Student: The target is a bacterial FecR domain-containing protein, shown as: MIRGSGEVLVNGKLVSAEQLSSGDSLLVSNASTLSTSSDGSAVFLVGQDAFWLRKNSKVVLNPAIEKNIISGLQLFSGAILSVFAKGNRLLRTPTALIGIKGTGAYLEFD

The starting design is a 72-residue minibinder: SIKTKKKGNVTFEYDPEKGIFIVTREDENGNIIKKVEGDDALDFAIKLAMASKDLFDAFDDFLDEILELIKQ

Computed backbone of the complex, before any changes:
């Protein structure tokens, strides 16, 4: 599930403004790549994990073996706010490693 | 000082001294239905933003403000 504003790409494809504004049931898979423009922002769910991708951002989700579960994520630019459900997740950035249990985490690439 | 943004019956707050978000939802009479802090507040704000375009837009703007404050 995804909601957003501005320009949001999922797997290189623009998400329509109608899908973003309606909170459409567009599925964000555990192996997705997401990016936002300078006016973009997106909140999305993968299983029970929640994310808010800030503007000018690019993130790649690293799938776990289980459906709808990520093992971690890699932030290539911008910032992401993450709230993980119970369980361990691995966060990778060029600058920081954050989060292990179901807690909120802010990650920013400098 | 605590930063605050209200949209409808929902109030978003950030306490810079504690470094936490606070989210409060009231009913039509102003009674507090739910008030959460910290990671629970972020989870609640995200769920509210998924359910309401207006709450998405309000918290999106609030996050931009708070994230700039933190960088200072």
């Amino acid at each position: 599930m995804i909601r957003g504003s501005g320009e949001v790409l999922v797997n290189g494809k623009l998400v329509s403004a109608e899908q973003l504004s309606s909170g459409d049931s567009l599925l964000v898979s555990n192996a997705s790549t997401l990016s936002t423009s300078s006016d973009g922002s997106a909140v999305f769910l993968v299983g029970q994990d929640a994310f808010w991708l800030r503007k000018n951002s690019k993130v790649v989700l690293n799938p776990a073996i289980e459906k709808n579960i990520i093992s971690g994520l890699q932030l290539f630019s911008g910032a992401i706010l993450s709230v993980f459900a119970k369980g361990n997740r691995l966060l990778r950035t060029p600058t920081a490693l954050i989060g292990i249990k179901g807690t909120g985490a802010y990650l920013e690439f400098d | 000082s605590i930063k605050t943004k209200k949209k409808g019956n929902v109030t978003f707050e950030y306490d810079p001294e504690k470094g936490i978000f606070i989210v409060t939802r009231e009913d039509e009479n102003g009674n507090i239905i739910k008030k959460v802090e910290g990671d629970d507040a972020l989870d609640f704000a995200i769920k509210l933003a998924m359910a309401s375009k207006d709450l998405f837009d309000a918290f999106d703007d609030f996050l931009d403000e708070i994230l700039e404050l933190i960088k200072q």

How does it sit?

Tutor: Every structure and outcome here is a computed prediction, and none is a measurement. Two binder helices lie against the target's strands. From the first, Leu42, Ile46, Ala49 and Met50 cover a mostly nonpolar patch including the target's Val43, Trp52 and Leu81. From the second, Phe56, Phe59, Asp60 and Leu63 surround that Trp52, while Asp60 and Asp64 form salt bridges with the target's Arg54. This design is the current lead for now. Edited residues always belong to the binder, and the partners they touch to the target.

Student: Take Ala49 to Ile with Leu67 to Met. Ala49 touches Trp52 and hydrogen-bonds to Arg3 through backbone; Leu67 rests on Arg54 and Tyr106. What happens?

Tutor: The variant ranks about level, so the starting design stays. Ile49 adds Val43 and Met67 keeps the same partners, but binder Asp39 loses a hydrogen bond to target Gly104. Gains and losses may cancel.

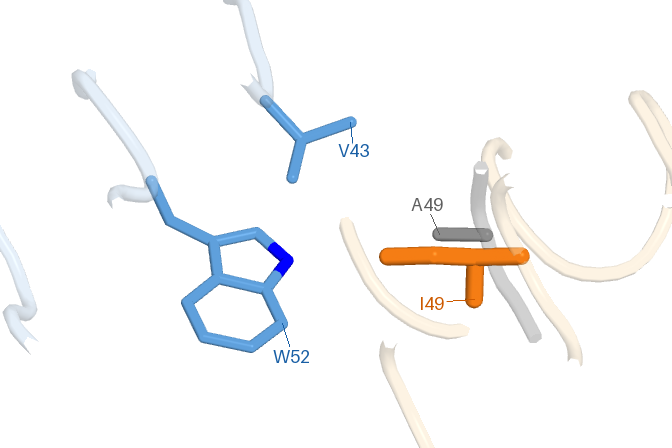
Ala49 to Ile beside Val43 and Trp52, with the old side chain gray, the new one orange and target residues blue. Dashes in these pictures mark polar contacts in a single prediction; the discussion ignores those that don't recur across predictions.

Student: What about Ala49 to Tyr, at that same spot, with Ser52 to Asp in a loop that grazes Arg3?

Tutor: That ranks far worse, and no reliable binding arrangement emerges. Tyrosine may be too bulky beside the target's Trp52, though the new charge could also contribute.

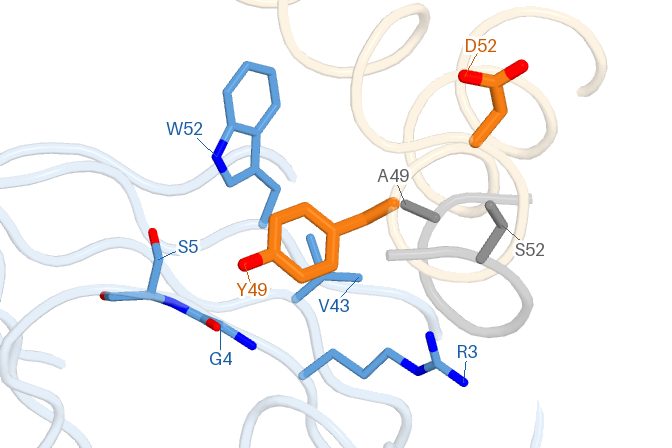
Ala49 to Tyr and Ser52 to Asp near the target's Arg3, Val43 and Trp52.

Student: Suppose Phe59 goes to Met and Asp60 to Tyr. Both touch Trp52, and Asp60 also bonds with Ser41 and Arg54.

Tutor: The calculation strongly disfavors this and cannot place the binder with confidence. A large ring probably fits poorly where a short side chain makes polar bonds.

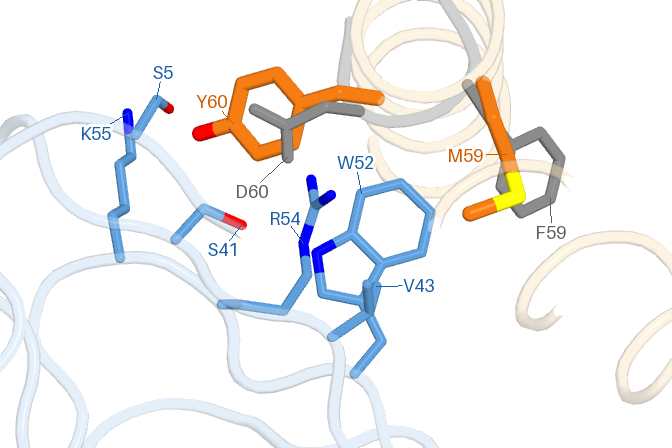
Phe59 to Met and Asp60 to Tyr around the target's Ser41, Trp52 and Arg54.

Student: And Asp39 to Val with Phe56 to Trp? Asp39, in the first helix, meets Thr103 and Gly104; Phe56 lies among Arg3, Gly4, Ser41, Val43 and Trp52.

Tutor: It ranks much worse, with the docking left uncertain. Tryptophan may overfill the space, and valine has no side-chain hydrogen bonds to offer the target loop.

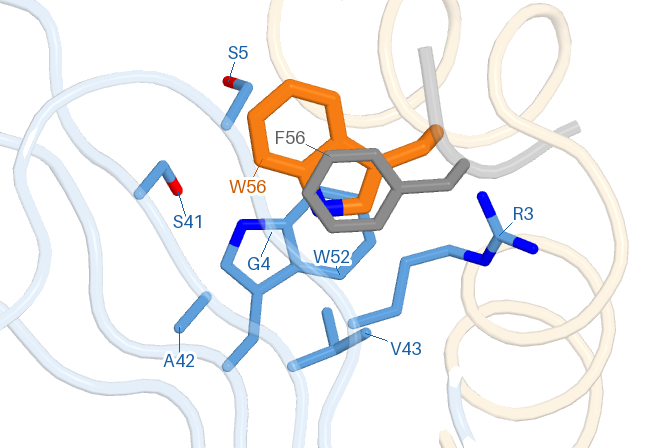
Phe56 to Trp among the target's Arg3, Gly4, Ser41, Val43 and Trp52.

Student: How about Lys53 to Met with Leu67 to Ile? In the second helix, Lys53 only brushes Arg3, and Leu67 touches Arg54 and Tyr106.

Tutor: This ranks better and becomes the current lead, carrying both edits forward. Met53 lies against Arg3, and Ile67 keeps Tyr106 while leaving Arg54. Methionine plausibly removes a repulsion between positive charges and packs along the arginine's stem, but neither edit is tested alone.

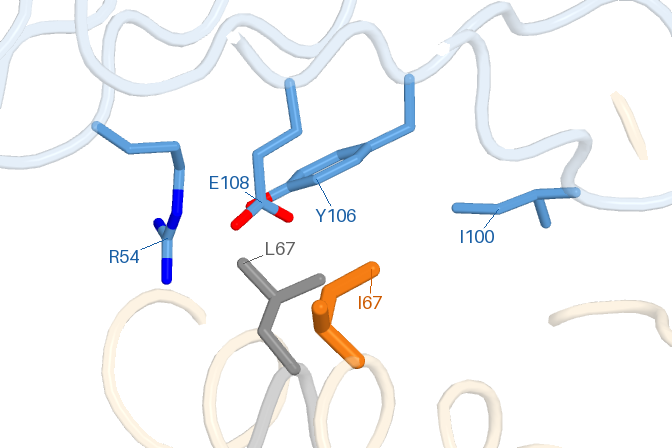
Leu67 to Ile near the target's Arg54 and Tyr106.

Student: Consider Phe56 to Met and Phe59 to Tyr. Both old rings touch Trp52, and Phe56 now also reaches Ala42.

Tutor: The pair is heavily disfavored. Tyr59 still meets Trp52, and Met56 keeps every partner but Val43. A flexible chain may fill this site less well than a flat ring, or the added hydroxyl may be costly.

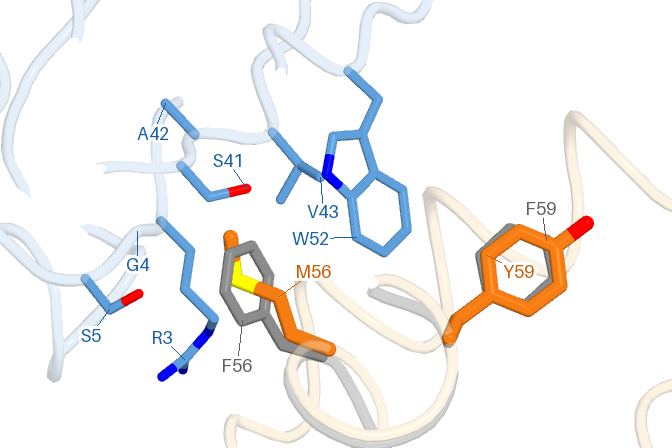
Phe56 to Met and Phe59 to Tyr near the target's Val43 and Trp52.

Student: What of Phe56 to Thr with Asp60 to Tyr, changing the ring by Val43 and the acid by Ser41 and Arg54?

Tutor: It ranks far worse, without a trustworthy model of the complex. Threonine probably leaves a gap, while tyrosine may crowd the polar site.

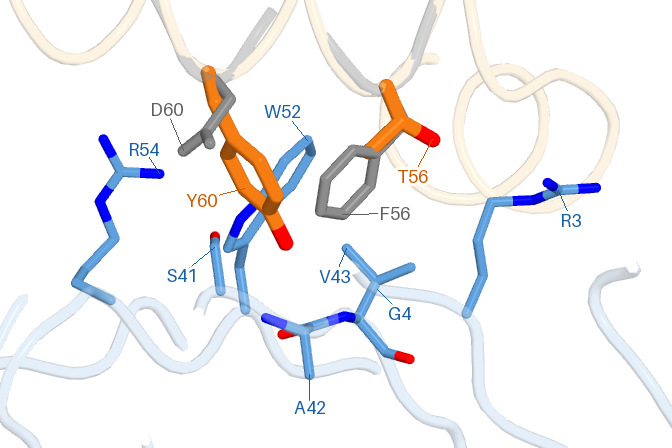
Phe56 to Thr and Asp60 to Tyr, overlaid on the current lead's pose, near the target's Ser41, Trp52 and Arg54.

Student: Take Asp39 to Lys with Phe56 to Val. Here Asp39 contacts the loop from Gly102 to Gly104, and Phe56 spans Arg3 to Trp52.

Tutor: The calculation disfavors it. Lys39 finds hydrogen bonds to the backbone of Phe84 and Ala85, but Val56 touches only Arg3. The new bonds apparently cannot repay the lost packing.

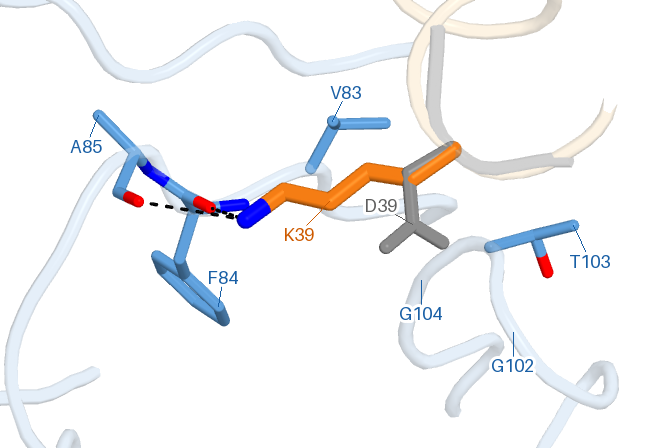
Asp39 to Lys near the target's Phe84, Ala85, Gly102 and Thr103.

Student: What if Phe21, on a binder strand against Ile100, becomes Leu, and Asp60, the partner of Ser41 and Arg54, becomes Phe?

Tutor: The variant ranks much worse, and its placement is unresolved. Phenylalanine cannot supply aspartate's side-chain bonds, a likely cause, although the smaller Leu21 may matter too.

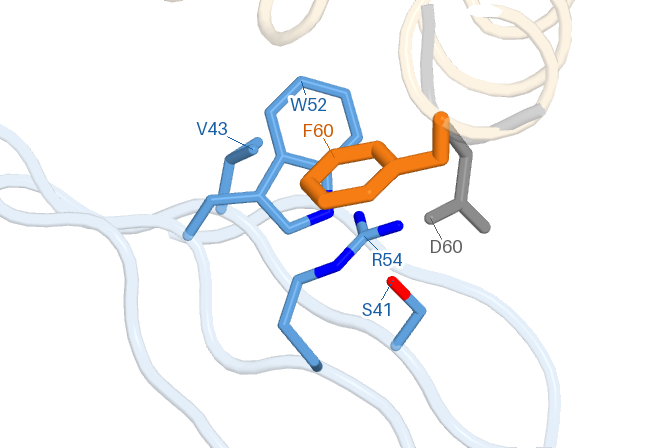
Asp60 to Phe, overlaid on the current lead's pose, beside the target's Ser41, Trp52 and Arg54.

Student: And Phe56 to Val with Ile67 to Thr, where the ring covers Val43 and Trp52 and the isoleucine touches Tyr106?

Tutor: This is strongly disfavored. Val56 retains only Trp52, and Thr67 scarcely reaches the target. Both edits remove nonpolar surface, which probably loosens the second helix's fit.

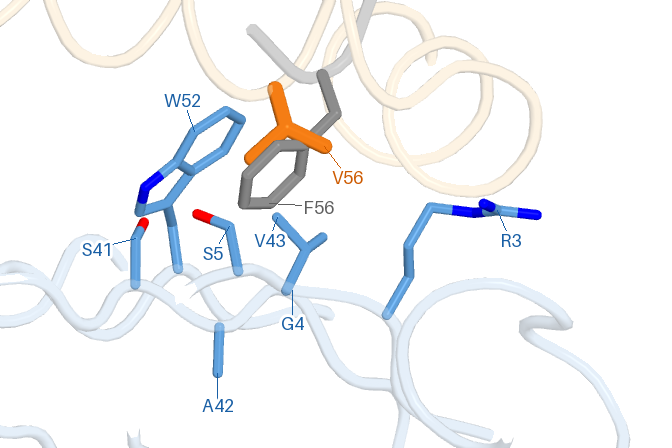
Phe56 to Val near the target's Arg3, Val43 and Trp52.

Student: How does Ala51 to Arg with Asp60 to Asn fare? Ala51, in the first helix, skims Arg3; Asp60 has its hydrogen bonds and the Arg54 salt bridge.

Tutor: The ranking is essentially unchanged, and the current lead stays. Arg51 remains marginal, while Asn60 hydrogen-bonds to Ser41, Trp52 and Arg54. With the salt bridge gone, this suggests that size and hydrogen bonding matter more at position 60 than charge.

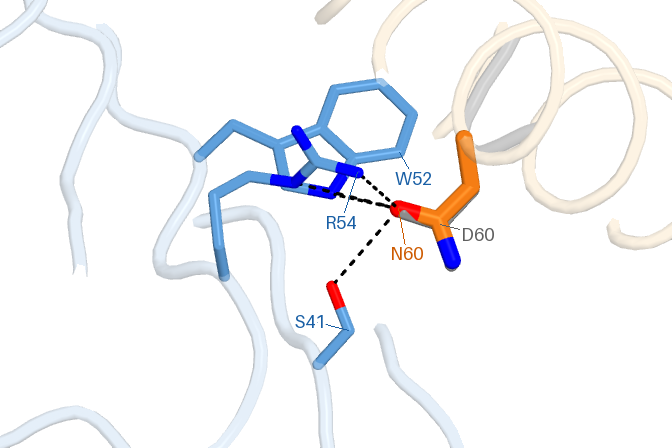
Asp60 to Asn with the target's Ser41, Trp52 and Arg54.

Student: Suppose Ala49 and Phe56 both become Leu. Each touches Arg3, Val43 and Trp52.

Tutor: That ranks worse. Neither leucine holds Arg3, Leu56 meets only Ser41 and Trp52, and binder Asp60 loses its bond to target Ser41. Being nonpolar seems insufficient without the matching shape.

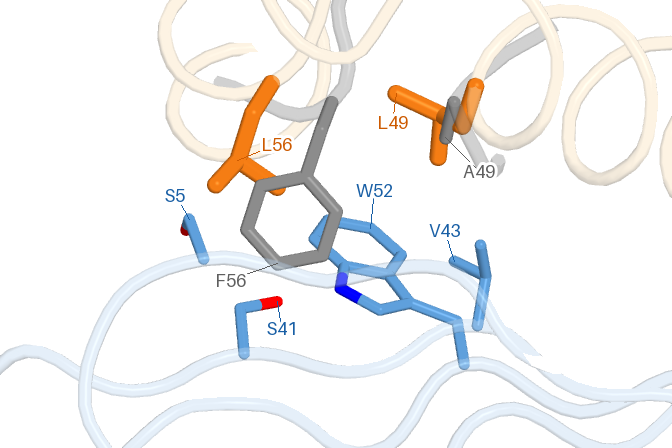
Ala49 to Leu and Phe56 to Leu near the target's Ser41, Val43 and Trp52, with the old binder overlaid on the new pose.

Student: What about Ile20 to Leu, on a strand just grazing Lys101, with Met53 to Ile, against Arg3?

Tutor: The calculation disfavors it by a wide margin. Leu20 has no lasting target contact, and Ile53 still touches Arg3. Such small contact changes do not explain so large a drop.

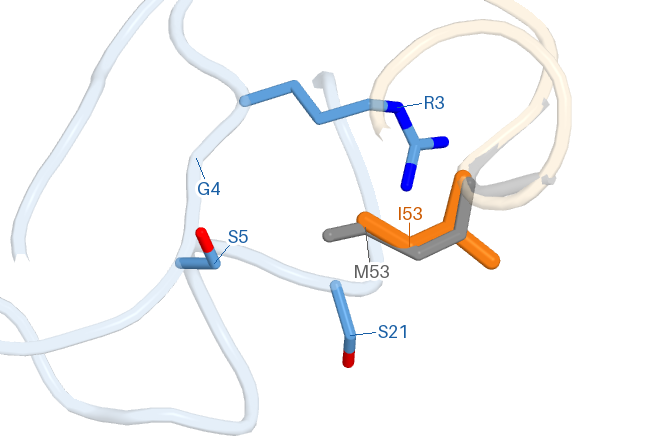
Met53 to Ile near the target's Arg3 and Gly4.

Student: Take Ala49 and Ser52 both to Glu. Ala49 sits by Arg3, Val43 and Trp52, and Ser52 is just within reach of Arg3.

Tutor: It ranks far worse, even though Glu49 forms a salt bridge with Arg3 and Glu52 lies against it. Binder Asp39 loses contacts with target Thr103 and Gly104. Burying a charge beside Val43 and Trp52 may cost more than the bridge returns.

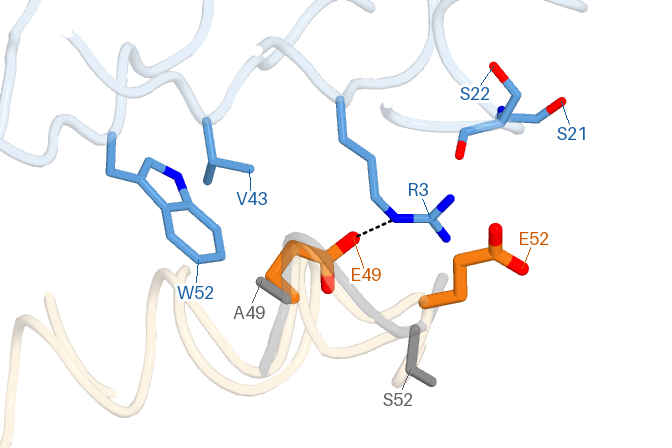
Ala49 to Glu and Ser52 to Glu near the target's Arg3, Val43 and Trp52.

Student: And Ala51 to Val, at the fringe of Arg3, with Phe56 to Asn, in the site by Val43 and Trp52?

Tutor: The result is heavily disfavored, and no dependable pose appears. A small polar amide replacing a well-packed ring is the likelier cause.

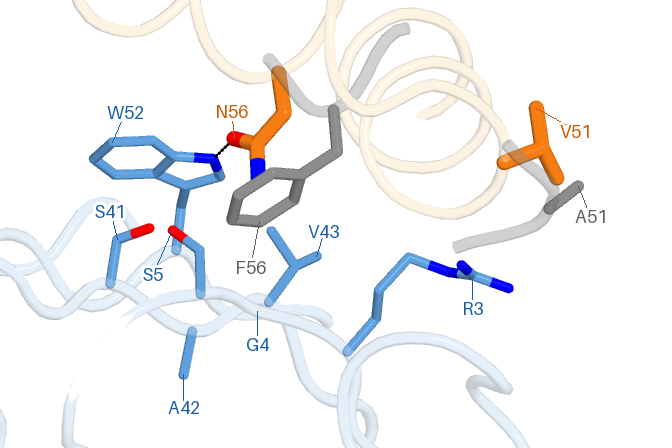
Ala51 to Val and Phe56 to Asn near the target's Arg3, Val43 and Trp52.

Student: What of Ala49 to Gln with Phe56 to Tyr, changing both of those neighbors of Arg3, Val43 and Trp52?

Tutor: This ranks much worse. Tyr56 hydrogen-bonds to Ser41, while binder Asp60 loses its own bond there, and neither new residue holds Arg3. The hydroxyl may displace the ring and compete for Ser41, though Gln49 could share the blame.

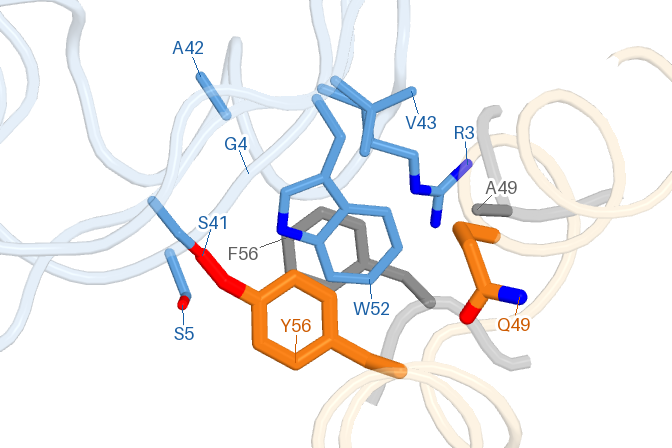
Ala49 to Gln and Phe56 to Tyr near the target's Ser41, Val43 and Trp52.

Student: Consider Ile46 to Leu with Met50 to Ile, in the first helix. Ile46 touches the target's Val43, Ala50 and Phe51; Met50 touches Met1, Ile2, Arg3 and Val43.

Tutor: The calculation favors this variant, which becomes the current lead with both edits. Leu46 adds Trp52. Ile50 gives up packing on Ile2 and Arg3, keeps the backbone bond to Arg3, and gains Phe44 and Leu45. Binder Lys47 also reaches Leu45. Together, the reshaped side chains probably fit the nonpolar strand surface more closely.

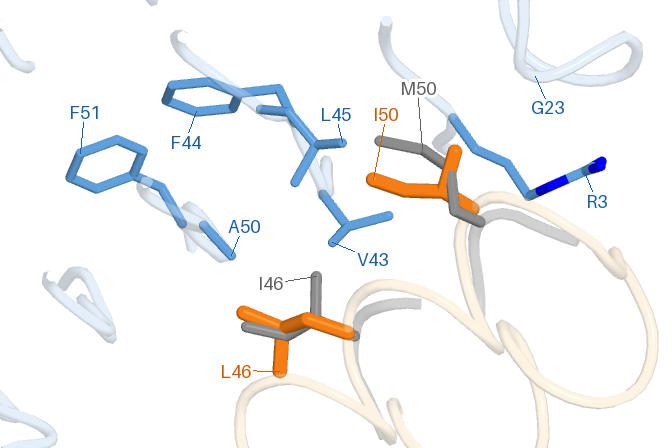
Ile46 to Leu and Met50 to Ile against the target's Val43, Phe44, Leu45, Ala50 and Phe51.

Student: How about Lys18 to Val, in a loop that brushes Lys101, with Leu46 to Phe, against the target's Val43, Ala50, Phe51 and Trp52?

Tutor: It ranks far worse, and the binder has no convincing placement. The ring may be too big for leucine's space, though the loop edit cannot be excluded.

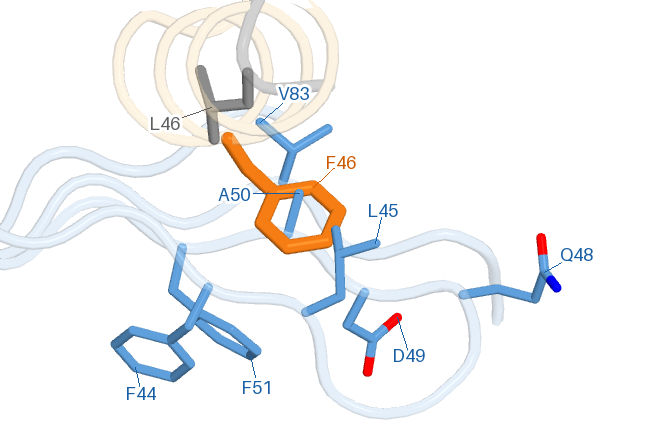
Leu46 to Phe, overlaid on the current lead's pose, near the target's Leu45, Ala50 and Phe51.

Student: And Leu42 to Glu with Leu63 to Phe? Leu42 touches Leu81, Val83 and Ile100; Leu63 touches Trp52, Arg54 and Leu81.

Tutor: That is strongly disfavored, with no confident docking. Glutamate would put a charge among nonpolar groups, and phenylalanine may crowd the target's Trp52.

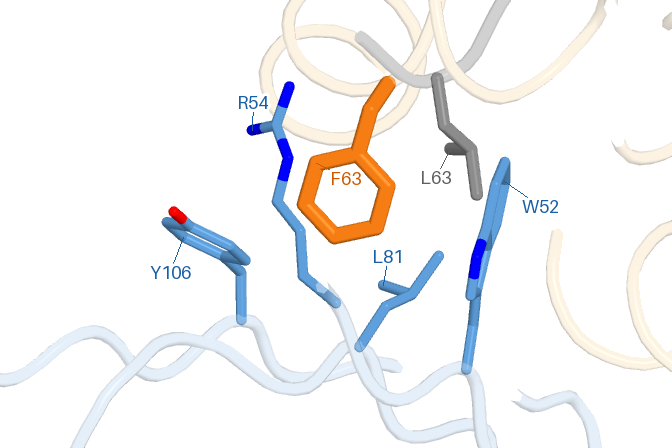
Leu63 to Phe near the target's Trp52, Arg54 and Leu81.

Student: Which design is best overall?

Tutor: The one carrying Ile46 to Leu, Met50 to Ile, Lys53 to Met and Leu67 to Ile. It ranks far better than the start, with a confidently predicted interface. Its sequence is: SIKTKKKGNVTFEYDPEKGIFIVTREDENGNIIKKVEGDDALDFALKLAIASMDLFDAFDDFLDEIIELIKQ

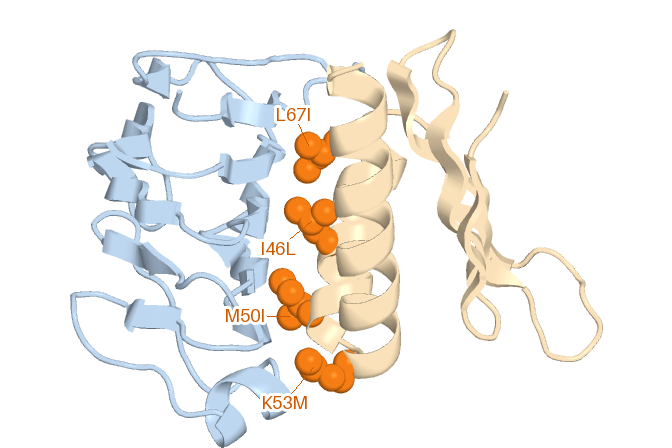
The final complex, with the target pale blue, the binder pale orange and the side chains that differ from the start as orange spheres.

Student: So what does this target want from a binder?

Tutor: The predictions favor closely fitted nonpolar packing around the target's Val43, Trp52 and Leu81. In the binder, that means medium aliphatic side chains at Leu42, Leu46, Ile50 and Leu63, with Phe59 against Trp52. They especially favor Phe56: every variant replacing it ranks worse, though always with a second edit. Position 60 appears to need a short hydrogen-bonding side chain, Asp or Asn, for the target's Ser41 and Arg54.

At the edges, the favored design has Met53 on the target's Arg3, Ile67 on its Tyr106 and Asp39 against its Thr103 loop. Binder Asp64 and Lys71 keep salt bridges to target Arg54 and Glu108. Position 49 suits alanine and seems to tolerate isoleucine.

Because edits come in pairs, individual blame is an inference. Still, the predictions argue against aromatic rings at binder positions 46, 49, 60 and 63, against charged or polar side chains at 42 and 49, and against trading fitted packing for an extra hydrogen bond or salt bridge.